Student: The target is an AlpA family transcriptional regulator from Leptospira: MNALATKTSKIKLSSHIRKLFYSPKEFGRILGKSEKTILRWDERGDFPFPRYDFGERSSGWLISDVEKWLNSRASKKDKT

The starting design is an antibody Fv: VH: EVQLVESGGGLVQPGGSLRLSCAASGFTDPYANMHWVRQAPGKGLEWVAKINPGLGKTYYADSVKGRFTISADTSKNTAYLQMNSLRAEDTAVYYCSRPGLVETFTGLAYWGQGTLVTVSS VL: DIQMTQSPSSLSASVGDRVTITCRASQDIDDELAWYQQKPGKAPKLLIYSASSLESGVPSRFSGSRSGTDFTLTISSLQPEDFATYYCQQSNDNGLWTFGQGTKVEIK

This is the structural model for those sequences.
Amino acid sequence: MNALATKTSKIKLSSHIRKLFYSPKEFGRILGKSEKTILRWDERGDFPFPRYDFGERSSGWLISDVEKWLNSRASKKDKT
Amino acid sequence: EVQLVESGGGLVQPGGSLRLSCAASGFTDPYANMHWVRQAPGKGLEWVAKINPGLGKTYYADSVKGRFTISADTSKNTAYLQMNSLRAEDTAVYYCSRPGLVETFTGLAYWGQGTLVTVSS
Amino acid sequence: DIQMTQSPSSLSASVGDRVTITCRASQDIDDELAWYQQKPGKAPKLLIYSASSLESGVPSRFSGSRSGTDFTLTISSLQPEDFATYYCQQSNDNGLWTFGQGTKVEIK
Repeated sequence: MNALATKTSKIKLSSHIRKLFYSPKEFGRILGKSEKTILRWDERGDFPFPRYDFGERSSGWLISDVEKWLNSRASKKDKT
Repeated sequence: EVQLVESGGGLVQPGGSLRLSCAASGFTDPYANMHWVRQAPGKGLEWVAKINPGLGKTYYADSVKGRFTISADTSKNTAYLQMNSLRAEDTAVYYCSRPGLVETFTGLAYWGQGTLVTVSS
Repeated sequence: DIQMTQSPSSLSASVGDRVTITCRASQDIDDELAWYQQKPGKAPKLLIYSASSLESGVPSRFSGSRSGTDFTLTISSLQPEDFATYYCQQSNDNGLWTFGQGTKVEIK
């Protein structure tokens, strides 16, 4: 288990670390949903991966987690 | 050919317990949310519980909270519903279900055939 | 808890008729509403998700719409196989899901 996963919601955000995460707005753009909707879905347990809180109203999801999840779902159903 | 198959239903006395299983096959994502939905004879659909297997989060309808426990074994692609302190009003067909890709958060694309639970003395 | 008030509870219609069924949410649920069809002895079948998105394999005569907290399922030209019970369902209540009471569609 890498240290990033065990230190979860307390990661101090820097510009280089931000490149590893989607913001709620970015994740919303991927799913065609508003930032508010993405945050609501996360809060009620709809995503199978954790959200990281960077403090100061900043949070996100690991790009690798989101992409792995999207790839597994894309292979199940062809996009129209 | 994805499939959800429920099992474990049967006749039980009030106050008794049953454990339902929902075996999923043909799915490549063992972490998708799994739901239980029930339907009493001649009645409408009632959502019962869901589990997020990735984070271990569980959610229950008020009518079953404290009596029912949903769980999942991702290595077996199976969800479970442990039903304790059963009452006559729990008599229903119990369906397991799960969302698909595009309706993940707003609908249930896949359903099992259901398993009948009858609670009577 | 969010209540879903579905109407009518039943209706009779002829093949070819336009049929509408409504659900009202007791509070804002955004577009997080689905519609299902259920025939006797069968599991429900998803028709519409996200208020207006048609599930794969569902005929285009089915459509969904939203106006605020009012949601409508429309069957533009009723077919014999559409004779079933229809349910709405919300997924925007802090992890809790709720179904409407159902609408039975009967052929005249």

How does it sit?

Tutor: Every structure and outcome here is a model's prediction, untested by experiment. Numbering runs sequentially along each chain; binder residues carry VH or VL, and unprefixed residues are the target's.

VH F105 nestles against W41, D46, F47 and W69. VH N52 and VH Y59 hydrogen-bond to backbone between R44 and F47, and VH L55 covers P48, F49 and P50. Salt bridges join VL E32 to R40 and R44, VL D30 to R40, VH K50 to D46, and VH D29 to R73.

Student: What does VH T104Q + VH F105T do?

Tutor: The predicted chance of binding is about the same. VH Q104 loses threonine's hold on R73, and VH T105 keeps only D46. New backbone hydrogen bonds, VH N33 to G45 and VH K50 to R44, may compensate. The starting design remains the current lead.

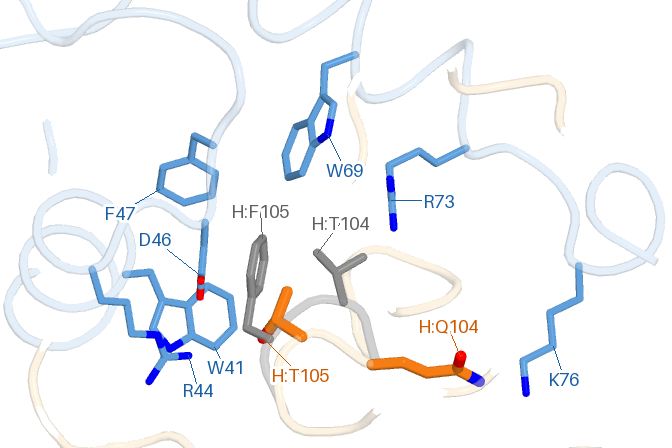
VH F105T and VH T104Q near W41, D46, W69 and R73, with old side chains gray, new ones orange and target residues blue. Dashes in these pictures mark polar contacts in a single prediction; the text counts only contacts that most of the models share.

Student: And VH L101I + VL D31Y?

Tutor: By the model, it is about as likely to bind. Isoleucine leans on R73 as the similar leucine does, and VL Y31 finds no lasting partner. Neither mutation is kept.

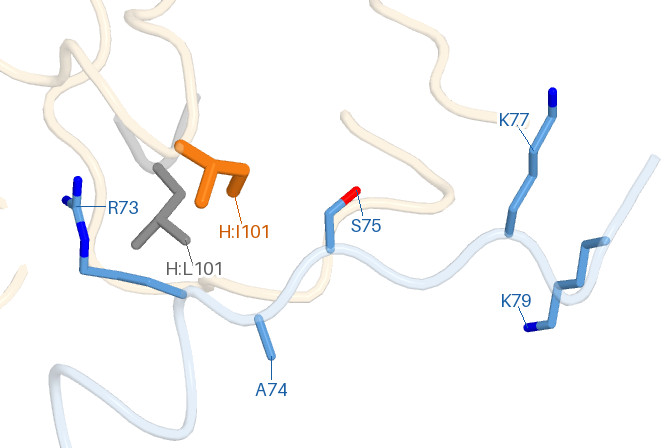
VH L101I beside R73, A74 and S75.

Student: What about VH Y31I + VH E103L + VH F105P + VL E32D?

Tutor: The modelled likelihood of binding hardly moves, so the current lead stays. VH P105 gives up the target's aromatic residues, perhaps offset by VH L103 reaching W69, L70 and R73. VH I31 still meets P48, and the shorter VL D32 keeps both salt bridges but loses the hydrogen bond to W41.

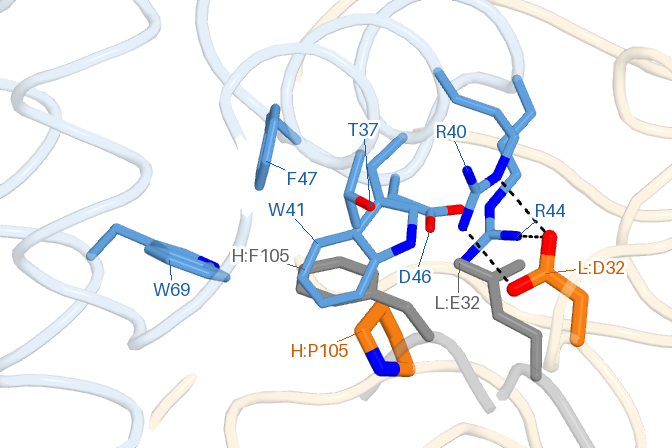
VH F105P and VL E32D with R40, W41, R44 and D46.

Student: How does VH N33F + VH G54S + VH G100D + VL E32D fare?

Tutor: This mutant is less likely to bind, by the model, and is dropped. It cannot be placed reliably, so its contacts are unknown. VH G100 normally bonds to R73 through its backbone, and replacing a glycine might strain that loop, but no single mutation can be blamed.

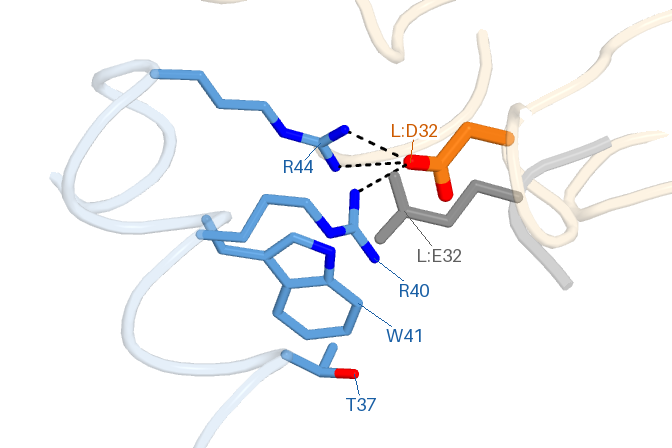
VL E32D with R40, W41 and R44.

Student: And VL E55Y alone?

Tutor: It leaves the predicted odds of binding essentially unchanged. Neither side chain engages the target steadily, and the mutation is not carried forward.

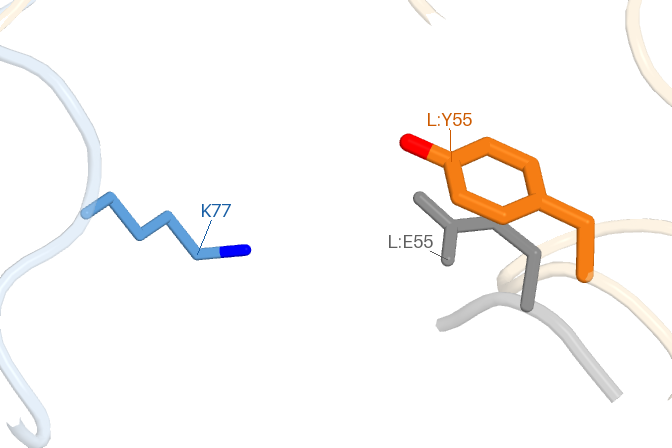
VL E55Y shown with K77.

Student: What happens with VH F105I?

Tutor: Binding looks about equally likely to the model. Isoleucine keeps W41, D46, F47 and W69, suggesting that a nonaromatic hydrophobic side chain can serve here. The backbone hydrogen bond to R44 and the VH D29 salt bridge go, while VH T106 gains W41. The current lead stands.

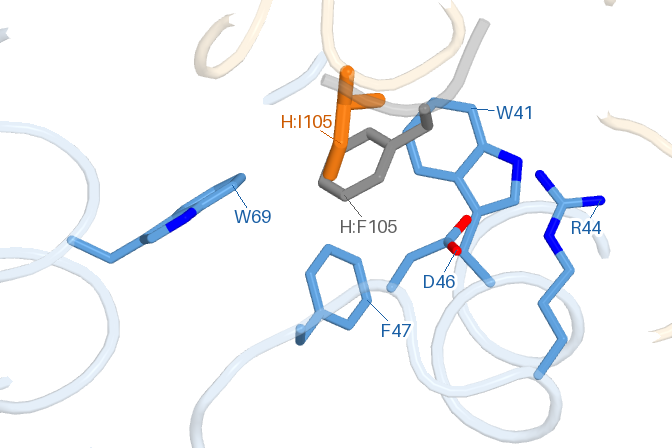
VH F105I among W41, D46, F47 and W69.

Student: What of VH N33R + VH V102P + VH T104I + VL S56K?

Tutor: The model finds it less likely to bind, and it is discarded. There is no dependable pose to explain why. Isoleucine lacks the hydroxyl of VH T104, a hydrogen-bond partner of R73, and added positive charge may suit this basic surface poorly, but these are guesses.

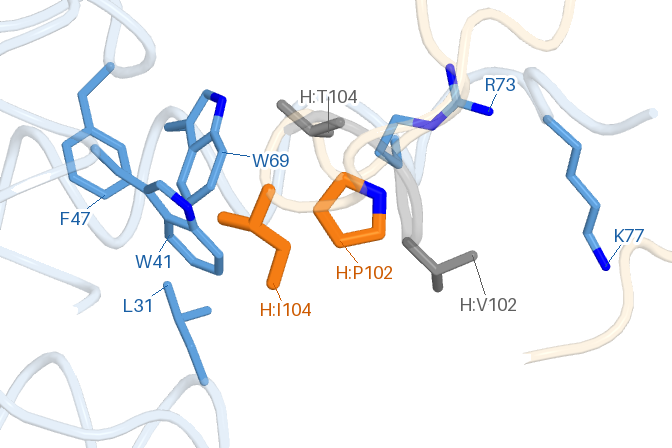
VH T104I and VH V102P with L31, W69 and R73.

Student: And VH F105L?

Tutor: It is predicted to be neither more nor less likely to bind. Leucine holds W41 and W69 but releases D46, F47 and R44. That reduced coverage appears sufficient in this background, though the current lead keeps phenylalanine.

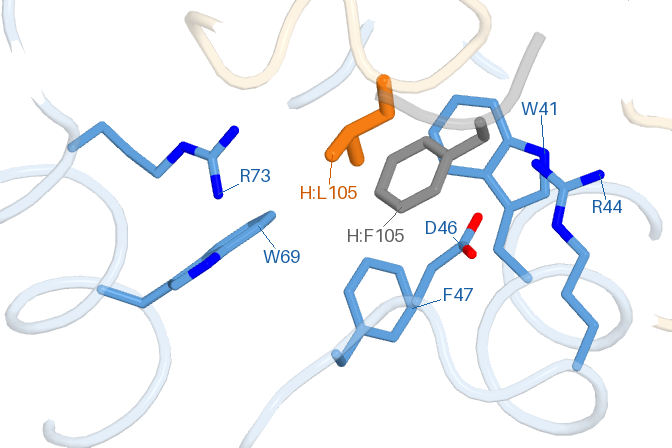
VH F105L with W41, D46, F47 and W69.

Student: What does VH L101D + VL N92Y give?

Tutor: A mutant more likely to bind, by the model, which becomes the current lead. VL Y92 lies against R40, which asparagine only grazes; aromatic rings pair well with arginine. VH D101 gives up close packing on R73 but brings negative charge near R73 and K76. VH N33 and VH K50 also gain bonds to target backbone. Either mutation could be responsible.

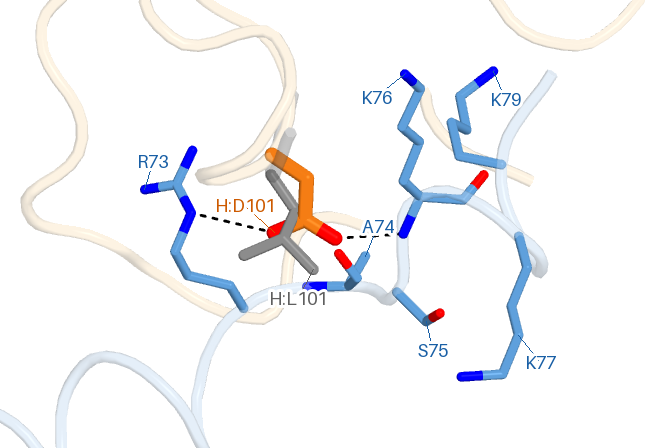
VH L101D near R73, S75 and K76.

Student: How about VH Y110D?

Tutor: Its computed chance of binding is level with the current lead's. Aspartate forms a salt bridge to K76 where tyrosine has no stable contact, but VH T28 loses its bond to the S72 backbone. The two may cancel, and the mutation is left behind.

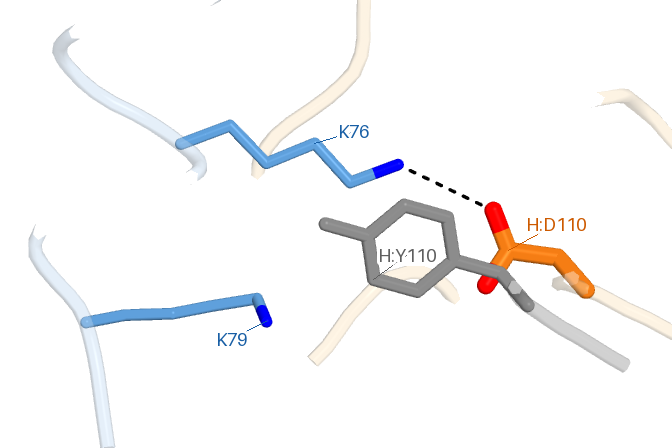
VH Y110D with K76 and K79.

Student: And VH T28Q + VH Y31W + VH L55M + VH E103Y?

Tutor: About as likely to bind, says the model, so none is adopted. VH W31 and VH M55 preserve the contacts along P48 to P50. VH Y103 adds L31 and L70, while VH Q28 loses the S72 hydrogen bond.

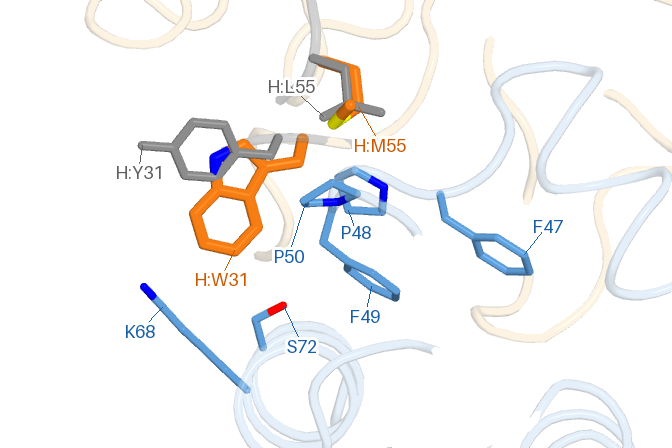
VH L55M and VH Y31W with P48, F49 and P50.

Student: What comes of VH A32F + VH V102T?

Tutor: No real change in the predicted likelihood of binding, although the pose shifts. VH T102 trades valine's packing on L31, W69 and L70 for a backbone hydrogen bond to R73, and VH F32 has no steady partner. VH D101 gains a salt bridge to K76 as VH D29 loses its own to R73. The current lead stays.

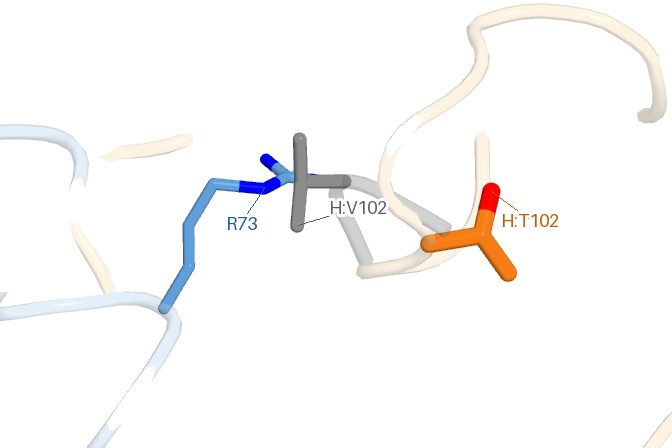
VH V102T beside R73, with the old binder laid onto the new pose.

Student: And VH T28S?

Tutor: The model rates binding about equally likely. Serine retains the hydroxyl and still bonds to the S72 backbone, so threonine's methyl seems dispensable. The mutation is not kept.

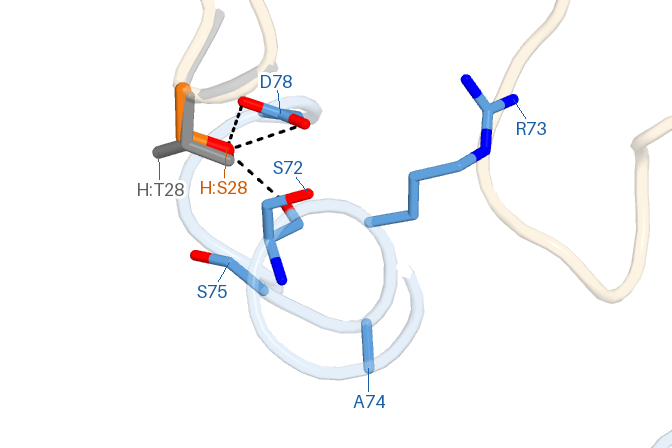
VH T28S with S72, R73 and S75.

Student: What does VH N33H do?

Tutor: It makes binding more likely, by the model, and this mutant becomes the current lead. Asparagine bonds to the G45 backbone; histidine instead bonds to the D46 backbone and rests against that residue. Combining a hydrogen bond with ring packing may be the advantage. Elsewhere, VH T104 gains a hydrogen bond to R73, while VH D29 loses its salt bridge.

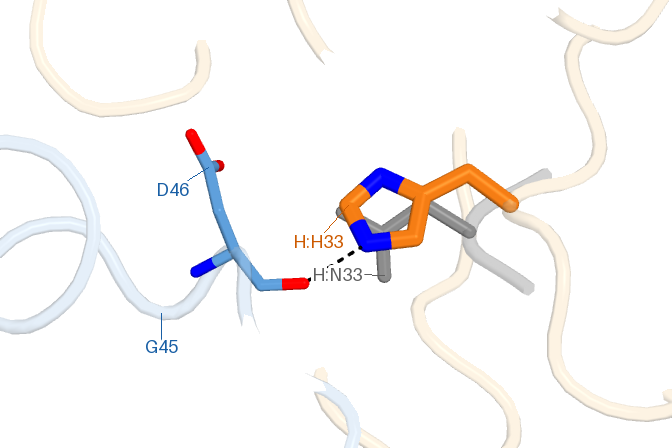
VH N33H beside G45 and D46.

Student: How does VH V102T + VH F105L fare?

Tutor: The model judges it far less likely to bind, so it is rejected. VH L105 keeps only W41, VH T102 merely brushes the target, and VH T104 loses its bond to R73. Uncovering the aromatic patch is a plausible cause. Yet both mutations appear in earlier neutral mutants, so the combination or the background probably matters.

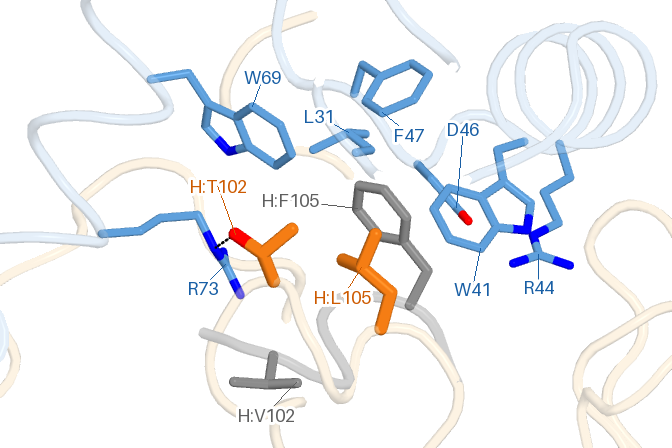
VH F105L and VH V102T with W41, F47, W69 and R73.

Student: And VH H33N + VH G54A + VH V102T + VL S91N?

Tutor: This one is more likely to bind, by the model, and takes over as the current lead. The pose shifts. VH A54 sets its methyl against P48, which glycine hardly reaches, and the VH T102 backbone bonds to R73. VH N33 returns to G45, and VL N91 keeps the backbone bond to R44. VH K50 exchanges its D46 salt bridge for a bond to the R44 backbone, and VH T28 lets go. The gain cannot be assigned to one mutation.

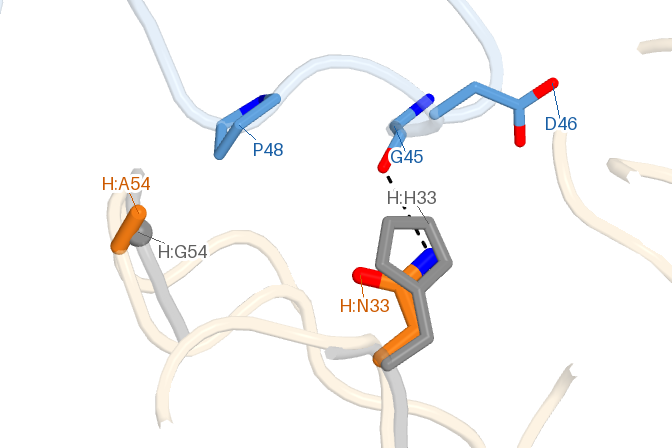
VH H33N and VH G54A with G45, D46 and P48, the old binder laid onto the new pose.

Student: Which design is best overall?

Tutor: That one, predicted to be far more likely to bind than the start, with a confidently modelled interface. It carries VH G54A + VH L101D + VH V102T + VL S91N + VL N92Y: VH: EVQLVESGGGLVQPGGSLRLSCAASGFTDPYANMHWVRQAPGKGLEWVAKINPALGKTYYADSVKGRFTISADTSKNTAYLQMNSLRAEDTAVYYCSRPGDTETFTGLAYWGQGTLVTVSS VL: DIQMTQSPSSLSASVGDRVTITCRASQDIDDELAWYQQKPGKAPKLLIYSASSLESGVPSRFSGSRSGTDFTLTISSLQPEDFATYYCQQNYDNGLWTFGQGTKVEIK

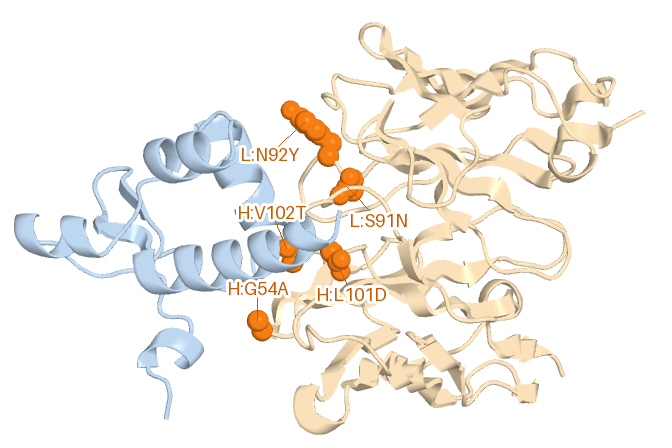
The final complex, target pale blue and binder pale orange, with side chains that differ from the start as orange spheres.

Student: So what does this target want from a binder?

Tutor: The predictions favor a large hydrophobic side chain at VH 105 over W41, F47 and W69, with phenylalanine the safest choice. Along P48 to P50, they favor nonpolar contact from a small VH A54 and a longer VH L55. The backbone from D42 to F47 takes hydrogen bonds from VH N33, VH K50, VH N52, VH K57 and VH Y59, and histidine can also suit VH 33.

The basic residues are best met by acids, rings and backbone: VL E32 at R40 and R44, VL Y92 on R40, VH D101 at K76, and the VH T102 backbone at R73.

The predictions argue against pairing VH F105L with VH V102T and, more tentatively, against phenylalanine or arginine at VH 33, which appear only alongside other mutations. They also caution against assuming that an extra contact helps, or that a mutation tolerated in one background stays harmless in another.